Designing a minibinder against an X2-like carbohydrate binding domain

The target, from an X2-like carbohydrate binding domain-containing protein of Niameybacter massiliensis: MDNTVIPTIQATFTRNAPEDVAFTVDQKDGAKLKTINVNGKKINKTGNYVTSEESVKFESTYLETLESGHNMIEFVMDDGSKSNVEITIKE

The starting binder, 79 residues long: SISMYNAKLAEIDVIKQALVRERKRLMRIVSRLYPNDPKTRLKKLQYVQAFFEPLISVAEAPEEEVEAKKAAALKALSQ

Modelled complex:
Amino acid sequence: MDNTVIPTIQATFTRNAPEDVAFTVDQKDGAKLKTINVNGKKINKTGNYVTSEESVKFESTYLETLESGHNMIEFVMDDGSKSNVEITIKE
Amino acid sequence: SISMYNAKLAEIDVIKQALVRERKRLMRIVSRLYPNDPKTRLKKLQYVQAFFEPLISVAEAPEEEVEAKKAAALKALSQ
């Protein structure tokens, strides 16, 4: 409930200035992150993203492997709830 | 014992870190080789990512899933 009403959470990754990209994902007293799906495919954690109690940060080296344009990210929590954000990869 | 369990956890972590470090090293090489060909650069970066992902998946797996993950990784790498 706490993050589903903010419908246009978007970020940009620029290939010529690559930086890690972080999103708020609240895990402290609620559901914990179980799975991240990128464009419908589950990704491994190690080397691709780092989690904390309140955020998920995608490594820039992982982001460099994504196609240009819109990429959809789904956070699946251990209670079954889901939220979506978008990363747009620019040249 | 607890100390042998902790030693196994440290060894697994070293393997994971080595895989990630090598992947990053190869990605930097690709970026230097193709500075003016972004389409080829992306394809090569995706190849490097795909090469390491099954290996990292095995290193992340709980002990009871390791053999299944190893079989899947071997199949993926032979493609």
């Amino acid at each position: 409930m706490d993050n589903t009403v903010i419908p246009t959470i978007q970020a940009t990754f620029t290939r010529n200035a690559p930086e890690d990209v972080a999103f708020t994902v609240d895990q402290k007293d609620g559901a914990k992150l179980k799975t991240i799906n990128v464009n419908g495919k589950k990704i491994n954690k190690t080397g691709n993203y780092v989690t904390s109690e309140e955020s998920v940060k995608f490594e820039s080296t992982y982001l460099e492997t994504l196609e240009s344009g819109h990429n959809m990210i789904e956070f699946v929590m251990d209670d079954g709830s889901k939220s979506n954000v978008e990363i747009t990869i620019k040249e | 014992s607890i100390s042998m369990y902790n030693a196994k956890l440290a060894e697994i972590d070293v393997i994971k870190q080595a895989l990630v470090r090598e992947r990053k090293r190869l990605m930097r090489i690709v970026s230097r080789l193709y500075p003016n060909d972004p389409k080829t650069r992306l394809k090569k970066l995706q190849y490097v990512q795909a090469f390491f992902e099954p290996l990292i998946s095995v290193a992340e797996a709980p002990e009871e899933e390791v053999e299944a993950k190893k079989a899947a990784a071997l199949k993926a790498l032979s493609q």

The site on the target combines a loop stretch, Asn44 to Asn48, with helical Thr61, Glu64 and Thr65 and the nearby Glu67. The binder meets it with two helices, the first presenting residues from Lys16 to Arg28, the second from Leu42 to Glu60. All structures and outcomes here come from a structural model and remain unverified by experiment. Each trial makes substitutions in the binder and is compared with the best design so far.

What does Leu45→Met/Gln46→Leu/Glu53→Ala do in the second helix? Result: it is predicted to be very damaging, with no reliable pose. Leu45 only grazes the target, but Gln46 hydrogen-bonds to the target's Thr65 backbone and Glu67, and Glu53 to its Asn44 and Asn48. Leucine and alanine side chains cannot make such bonds, a plausible cause.

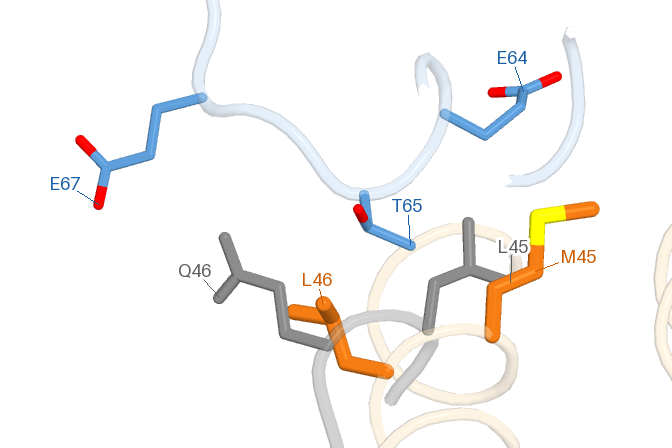
Gln46→Leu and Leu45→Met by target Glu64, Thr65 and Glu67, with old side chains gray, new ones orange and target residues blue. These views use one predicted model apiece and draw its polar contacts as dashes; the text follows the consensus of the predictions, so the two can differ.

How does Ser31→Ala/Leu42→Ile/Ser57→Thr fare? Result: this is a far poorer predicted binder, without a convincing placement. The serines hardly touch the target, while Leu42 rests against its Thr65 and Glu67. Isoleucine and threonine branch close to the backbone and may fit the helix less well, but no substitution is isolated.

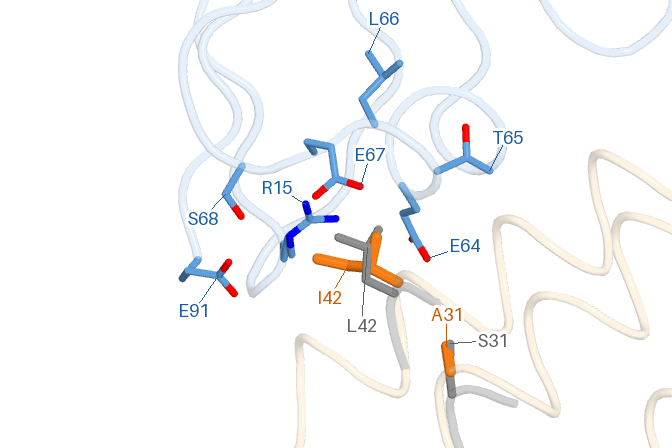
Leu42→Ile and Ser31→Ala near target Glu64, Thr65 and Glu67.

What about Lys24→Ile in the first helix? Result: it is predicted to be tolerated, and is not kept. Either side chain lies against the target's Thr61, suggesting that this contact needs no charge.

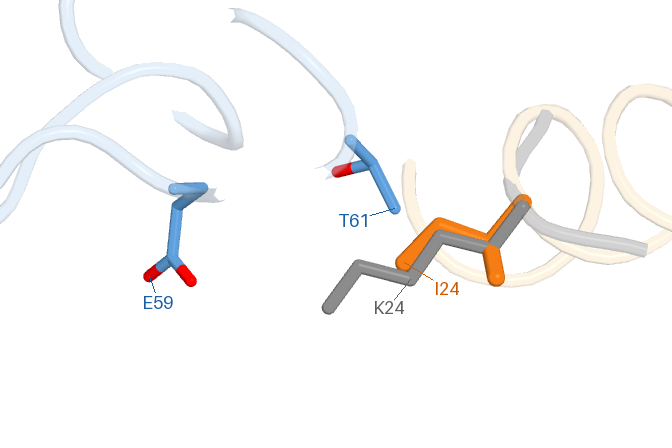
Lys24→Ile beside target Glu59 and Thr61.

What follows from Glu60→Thr in the second helix? Result: the modelled interaction gets weaker. Glutamate hydrogen-bonds to the target's Lys45 and Thr46 backbone and to the Thr46 side chain. Threonine, probably too short, just brushes Thr46.

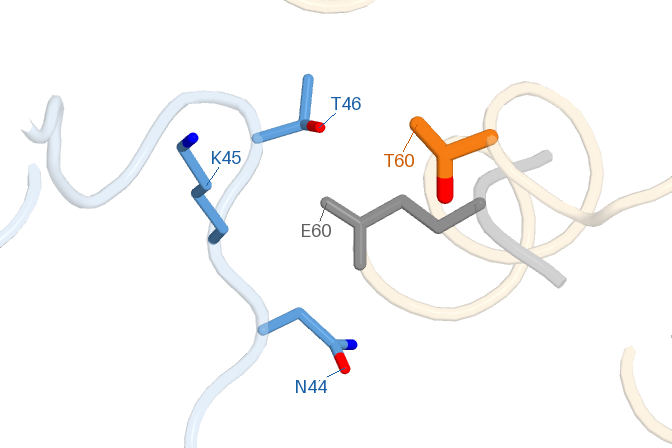
Glu60→Thr facing target Asn44, Lys45 and Thr46.

And Pro38→Tyr, at the edge of the interface? Result: predicted binding hardly changes, and the substitution is dropped. Proline skims the target's Glu91, whereas tyrosine lies against Arg15 and Glu91. Added contact need not bring added benefit.

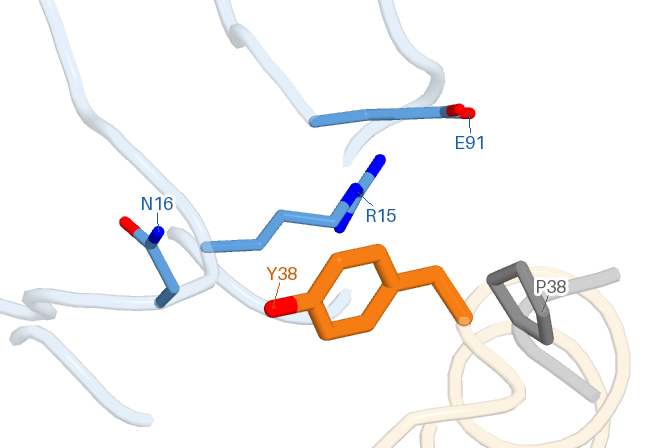
Pro38→Tyr near target Arg15 and Glu91.

How does Lys16→Tyr/Arg23→Lys/Glu53→His affect the design? Result: it is expected to hurt badly, and no dependable complex forms. All three originals touch the target's loop: Lys16 at Thr46, Arg23 at the Gly47 backbone and Asn48, and Glu53 at Asn44 and Asn48. Lysine keeps arginine's charge but lacks its spread of hydrogen-bond donors, one possible cause among several.

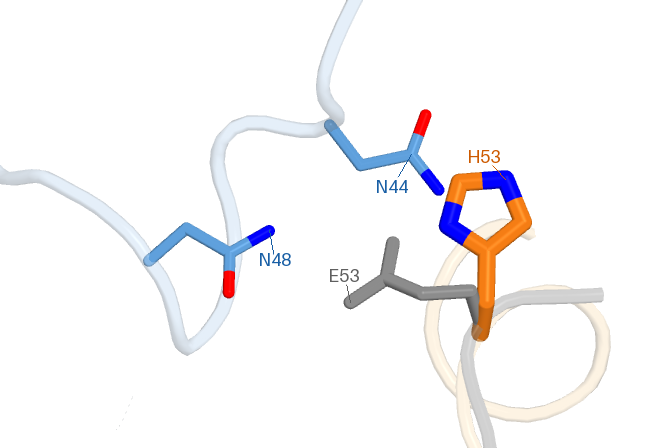
Glu53→His beside target Asn44 and Asn48.

What happens with Ser31→Pro in the first helix? Result: the variant is a poorer predicted binder. A faint contact with the target's Glu64 goes. Farther off, binder Lys16 leaves the target's Thr46 and binder Arg23 bonds to that residue's backbone, so proline may be distorting the helix.

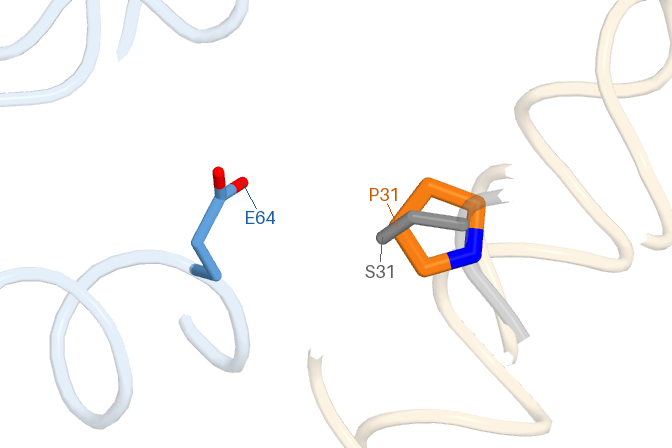
Ser31→Pro near target Glu64.

What does Gln49→Leu do midway along the second helix? Result: the modelled interaction gets stronger, and this becomes the best design so far. Leucine gives up a hydrogen bond to the target's Asn48, keeps touching Thr65 and reaches Tyr62, whose ring may suit a nonpolar neighbour. Binder Lys24 also gains a salt bridge to target Glu59, and binder Glu60 a contact with target Asn44.

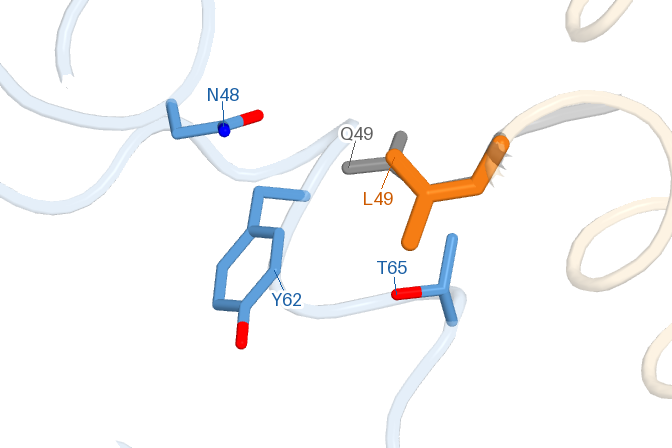
Gln49→Leu among target Asn48, Tyr62 and Thr65.

How about Met27→Lys in the first helix? Result: it is predicted to be severely damaging, leaving no trustworthy pose. Methionine lies against the target's Thr61. Lysine brings a charge to that spot, but the contacts do not establish why it fares so poorly.

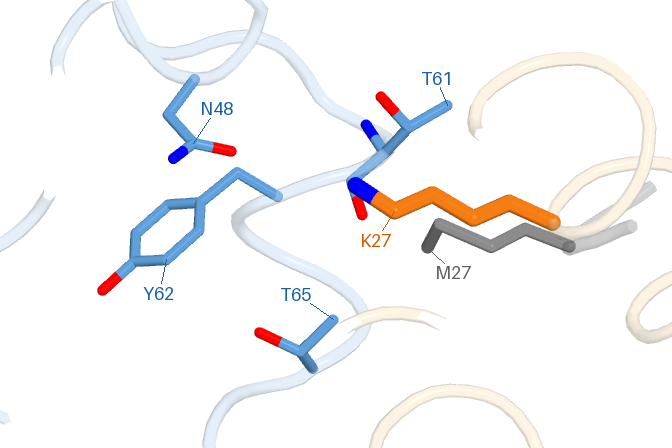
Met27→Lys near target Thr61, Tyr62 and Thr65.

And Asp13→Glu, also in the first helix? Result: it is expected to hurt. Neither residue holds a steady contact, yet binder Ile56 and Glu60 leave the target's Asn44, and Glu60 loses its bond to the Lys45 backbone. The effect appears indirect, by an unclear route.

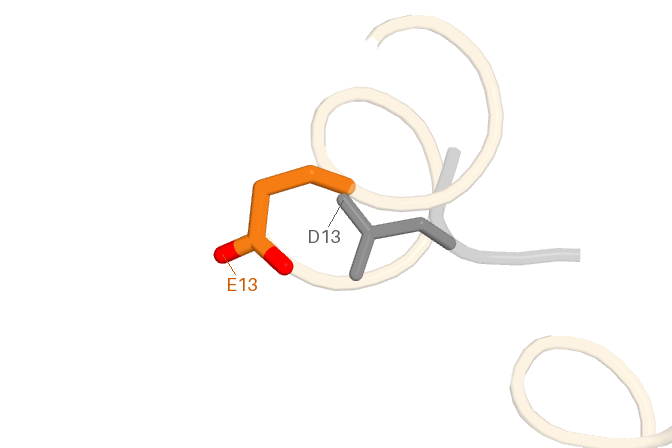
Asp13→Glu, with no target residue close enough to draw.

What comes of Lys24→Leu/Leu49→Ile/Glu60→Arg? Result: the design is a much poorer predicted binder, with no settled pose. Leucine cannot keep the salt bridge to the target's Glu59, and isoleucine reshapes the side chain facing Tyr62 and Thr65. Arginine cannot accept hydrogen bonds from the target's loop as Glu60 can, making it a likely but unproven culprit.

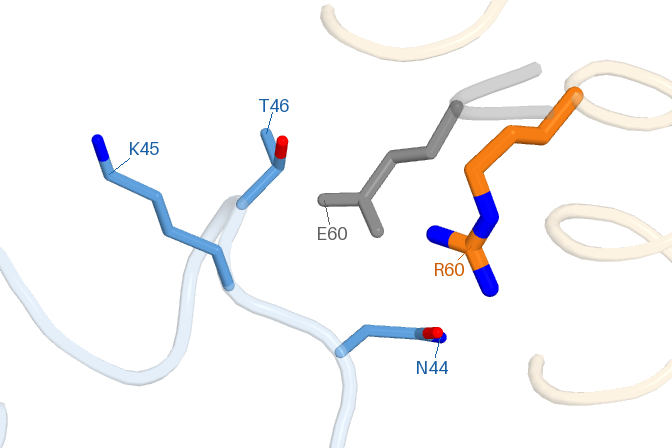
Glu60→Arg by target Asn44, Lys45 and Thr46, with the variant laid onto the earlier design's pose.

What does Met27→Lys/Leu55→Ile/Pro62→Ala produce? Result: it is predicted to be advantageous, and all three are carried forward. Lys27 bonds to the target's Thr61 backbone and forms a salt bridge with Glu64, while binder positions 55 and 62 make no steady contact. Binder Glu53 trades its bonds to target Asn44 for a salt bridge with Lys41, and binder Ser57 now bonds to Asn44. Since Lys27 alone was predicted to be damaging, its effect seems to depend on its companions.

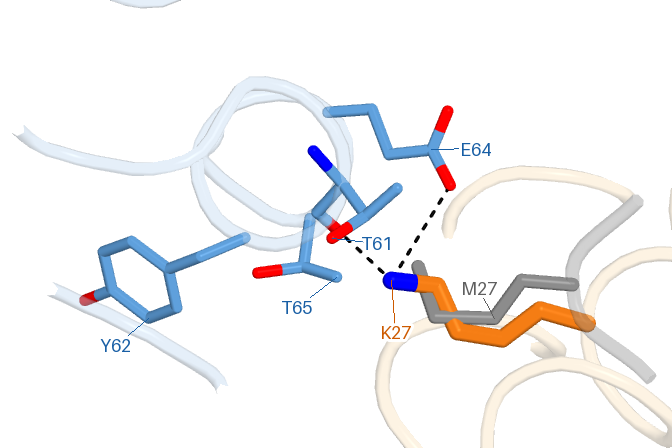
Met27→Lys beside target Thr61, Tyr62, Glu64 and Thr65.

Where does Gln46→Ser/Glu53→His/Ser57→Val lead? Result: the modelled interaction gets far weaker, and the pose becomes uncertain. Serine is probably too short to span the target's Thr65 and Glu67, histidine lacks the negative charge for Lys41, and valine has no hydroxyl for Asn44. Any of these could be responsible.

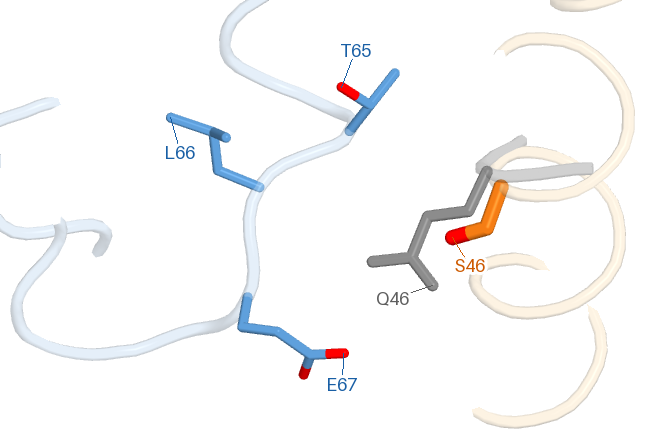
Gln46→Ser by target Thr65, Leu66 and Glu67, with the variant laid onto the earlier design's pose.

What about Leu42→Gln in the second helix? Result: it is expected to hurt greatly. Glutamine keeps leucine's contacts with the target's Thr65 and Glu67, adds Leu66 and bonds to the Thr65 backbone. But binder Gln46, one turn away, loses its hold on both Thr65 and Glu67. The new amide apparently displaces a more useful one.

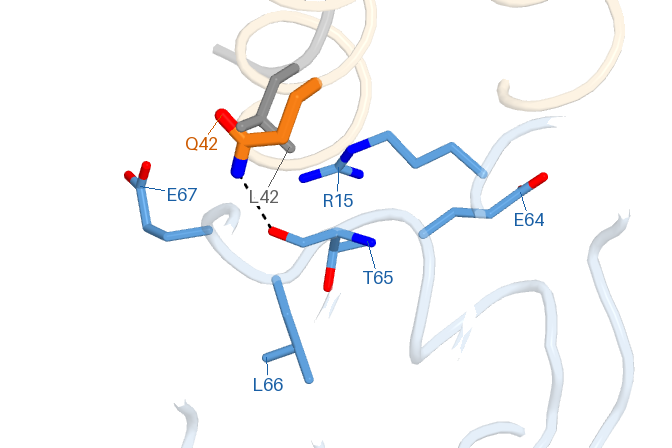
Leu42→Gln near target Thr65, Leu66 and Glu67.

How does the binder respond to Arg23→Trp/Leu49→Pro/Ser57→Glu? Result: the combination is predicted to be highly damaging, with no credible placement. Tryptophan is unlikely to reproduce arginine's bonds to the target's Gly47 and Asn48, proline may kink the helix opposite Tyr62, and glutamate may crowd Asn44. Their effects cannot be separated.

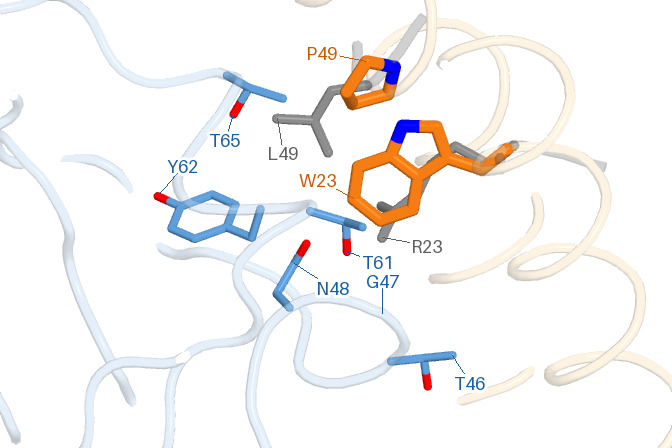
Arg23→Trp and Leu49→Pro around target Gly47, Asn48, Tyr62 and Thr65.

And Leu49→Tyr/Glu53→Lys/Ile56→Val? Result: the set is predicted to be tolerated, but is not adopted. Tyrosine still meets the target's Tyr62 and Thr65, and valine its Asn44 and Thr46. Lysine swaps the salt bridge with target Lys41 for a bond to the Lys42 backbone, so a negative charge at binder position 53 looks dispensable in this combination.

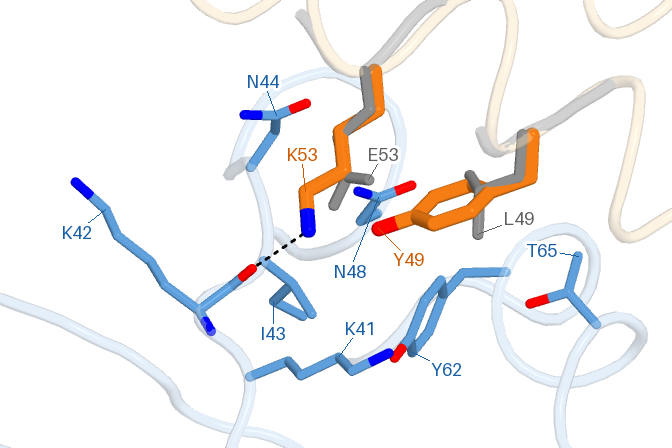
Leu49→Tyr and Glu53→Lys near target Lys41, Lys42, Tyr62 and Thr65.

What does Phe51→Tyr do in the second helix? Result: predicted binding stays about level, and phenylalanine remains. Neither ring touches the target steadily, so the added hydroxyl presumably has no partner there.

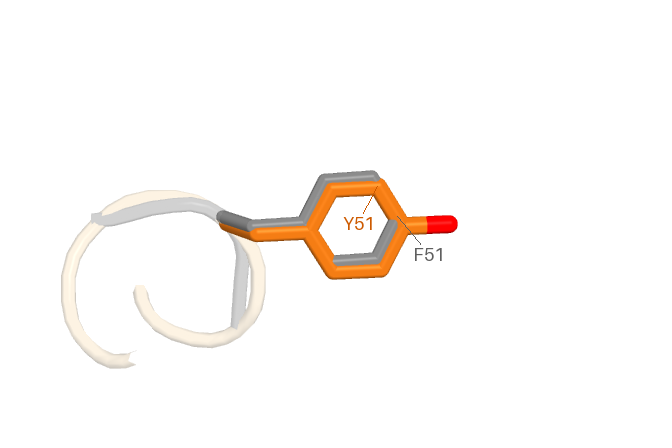
Phe51→Tyr, with no target residue within drawing range.

What is the effect of Lys44→Gly/Leu49→Gln/Glu65→Ala? Result: it is expected to help, giving a new best design so far. Gln49 regains its hydrogen bond to the target's Asn48 and keeps Thr65, but leaves Tyr62. Binder positions 44 and 65 have no steady contact before or after. Leucine was favored over glutamine earlier, so the gain may come from those indirect changes or from the altered context.

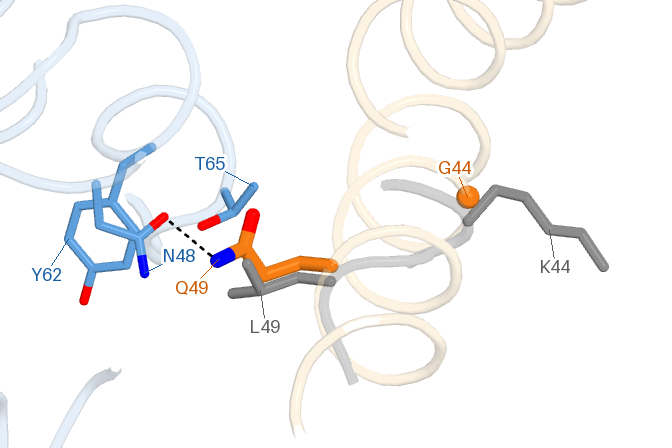
Leu49→Gln and Lys44→Gly, with target Asn48, Tyr62 and Thr65.

What happens with Lys27→Met? Result: it is predicted to make little difference, and lysine stays. The bond to the target's Thr61 backbone gives way to glancing contacts with Thr61 and Thr65, which suggests that this design does not depend on it.

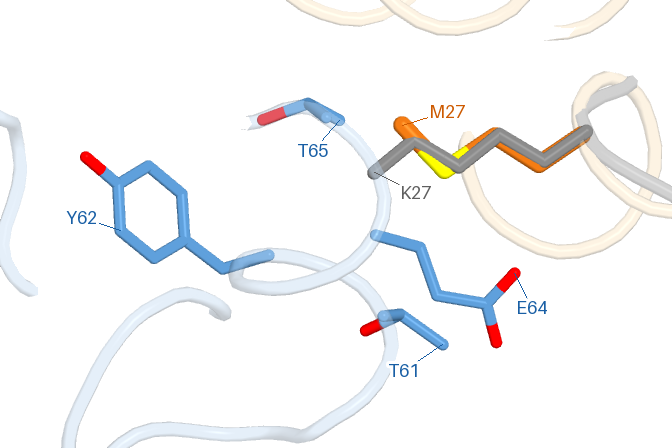
Lys27→Met near target Thr61, Glu64 and Thr65.

The best design overall carries Met27→Lys/Lys44→Gly/Leu55→Ile/Pro62→Ala/Glu65→Ala, with Gln49 restored. It is a far better predicted binder than the start, with a confidently modelled interface, although only Lys27 among its substitutions steadily touches the target.

Its sequence: SISMYNAKLAEIDVIKQALVRERKRLKRIVSRLYPNDPKTRLKGLQYVQAFFEPIISVAEAAEEAVEAKKAAALKALSQ

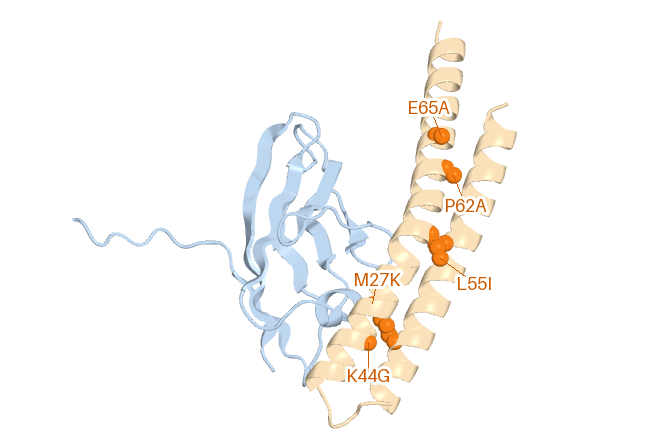
The whole final complex, target pale blue and binder pale orange, with side chains that differ from the start as orange spheres.

What, then, does this target want? At its loop, the predictions favor a long hydrogen-bond acceptor, binder Glu60, for target Lys45 and Thr46. The best design also offers donors from Arg23 to target Gly47 and Asn48, a small hydroxyl from Ser57 to target Asn44, and the carbon chains of Lys16, Val20 and Ile56 around target Thr46, though none of these was tested alone. At the target's Thr65 and Glu67, the predictions favor nonpolar Leu42 beside the amide of Gln46.

There is more freedom at binder position 49, where glutamine, leucine and tyrosine each serve in some context, and at 53, where glutamate pairs with target Lys41 but lysine is tolerated in one combination. Position 27 takes methionine or, in the right surroundings, lysine. The predictions argue against shortening Glu60, placing a rival amide at 42, putting proline at 31, and assuming that a residue off the interface, such as Asp13, can be changed freely.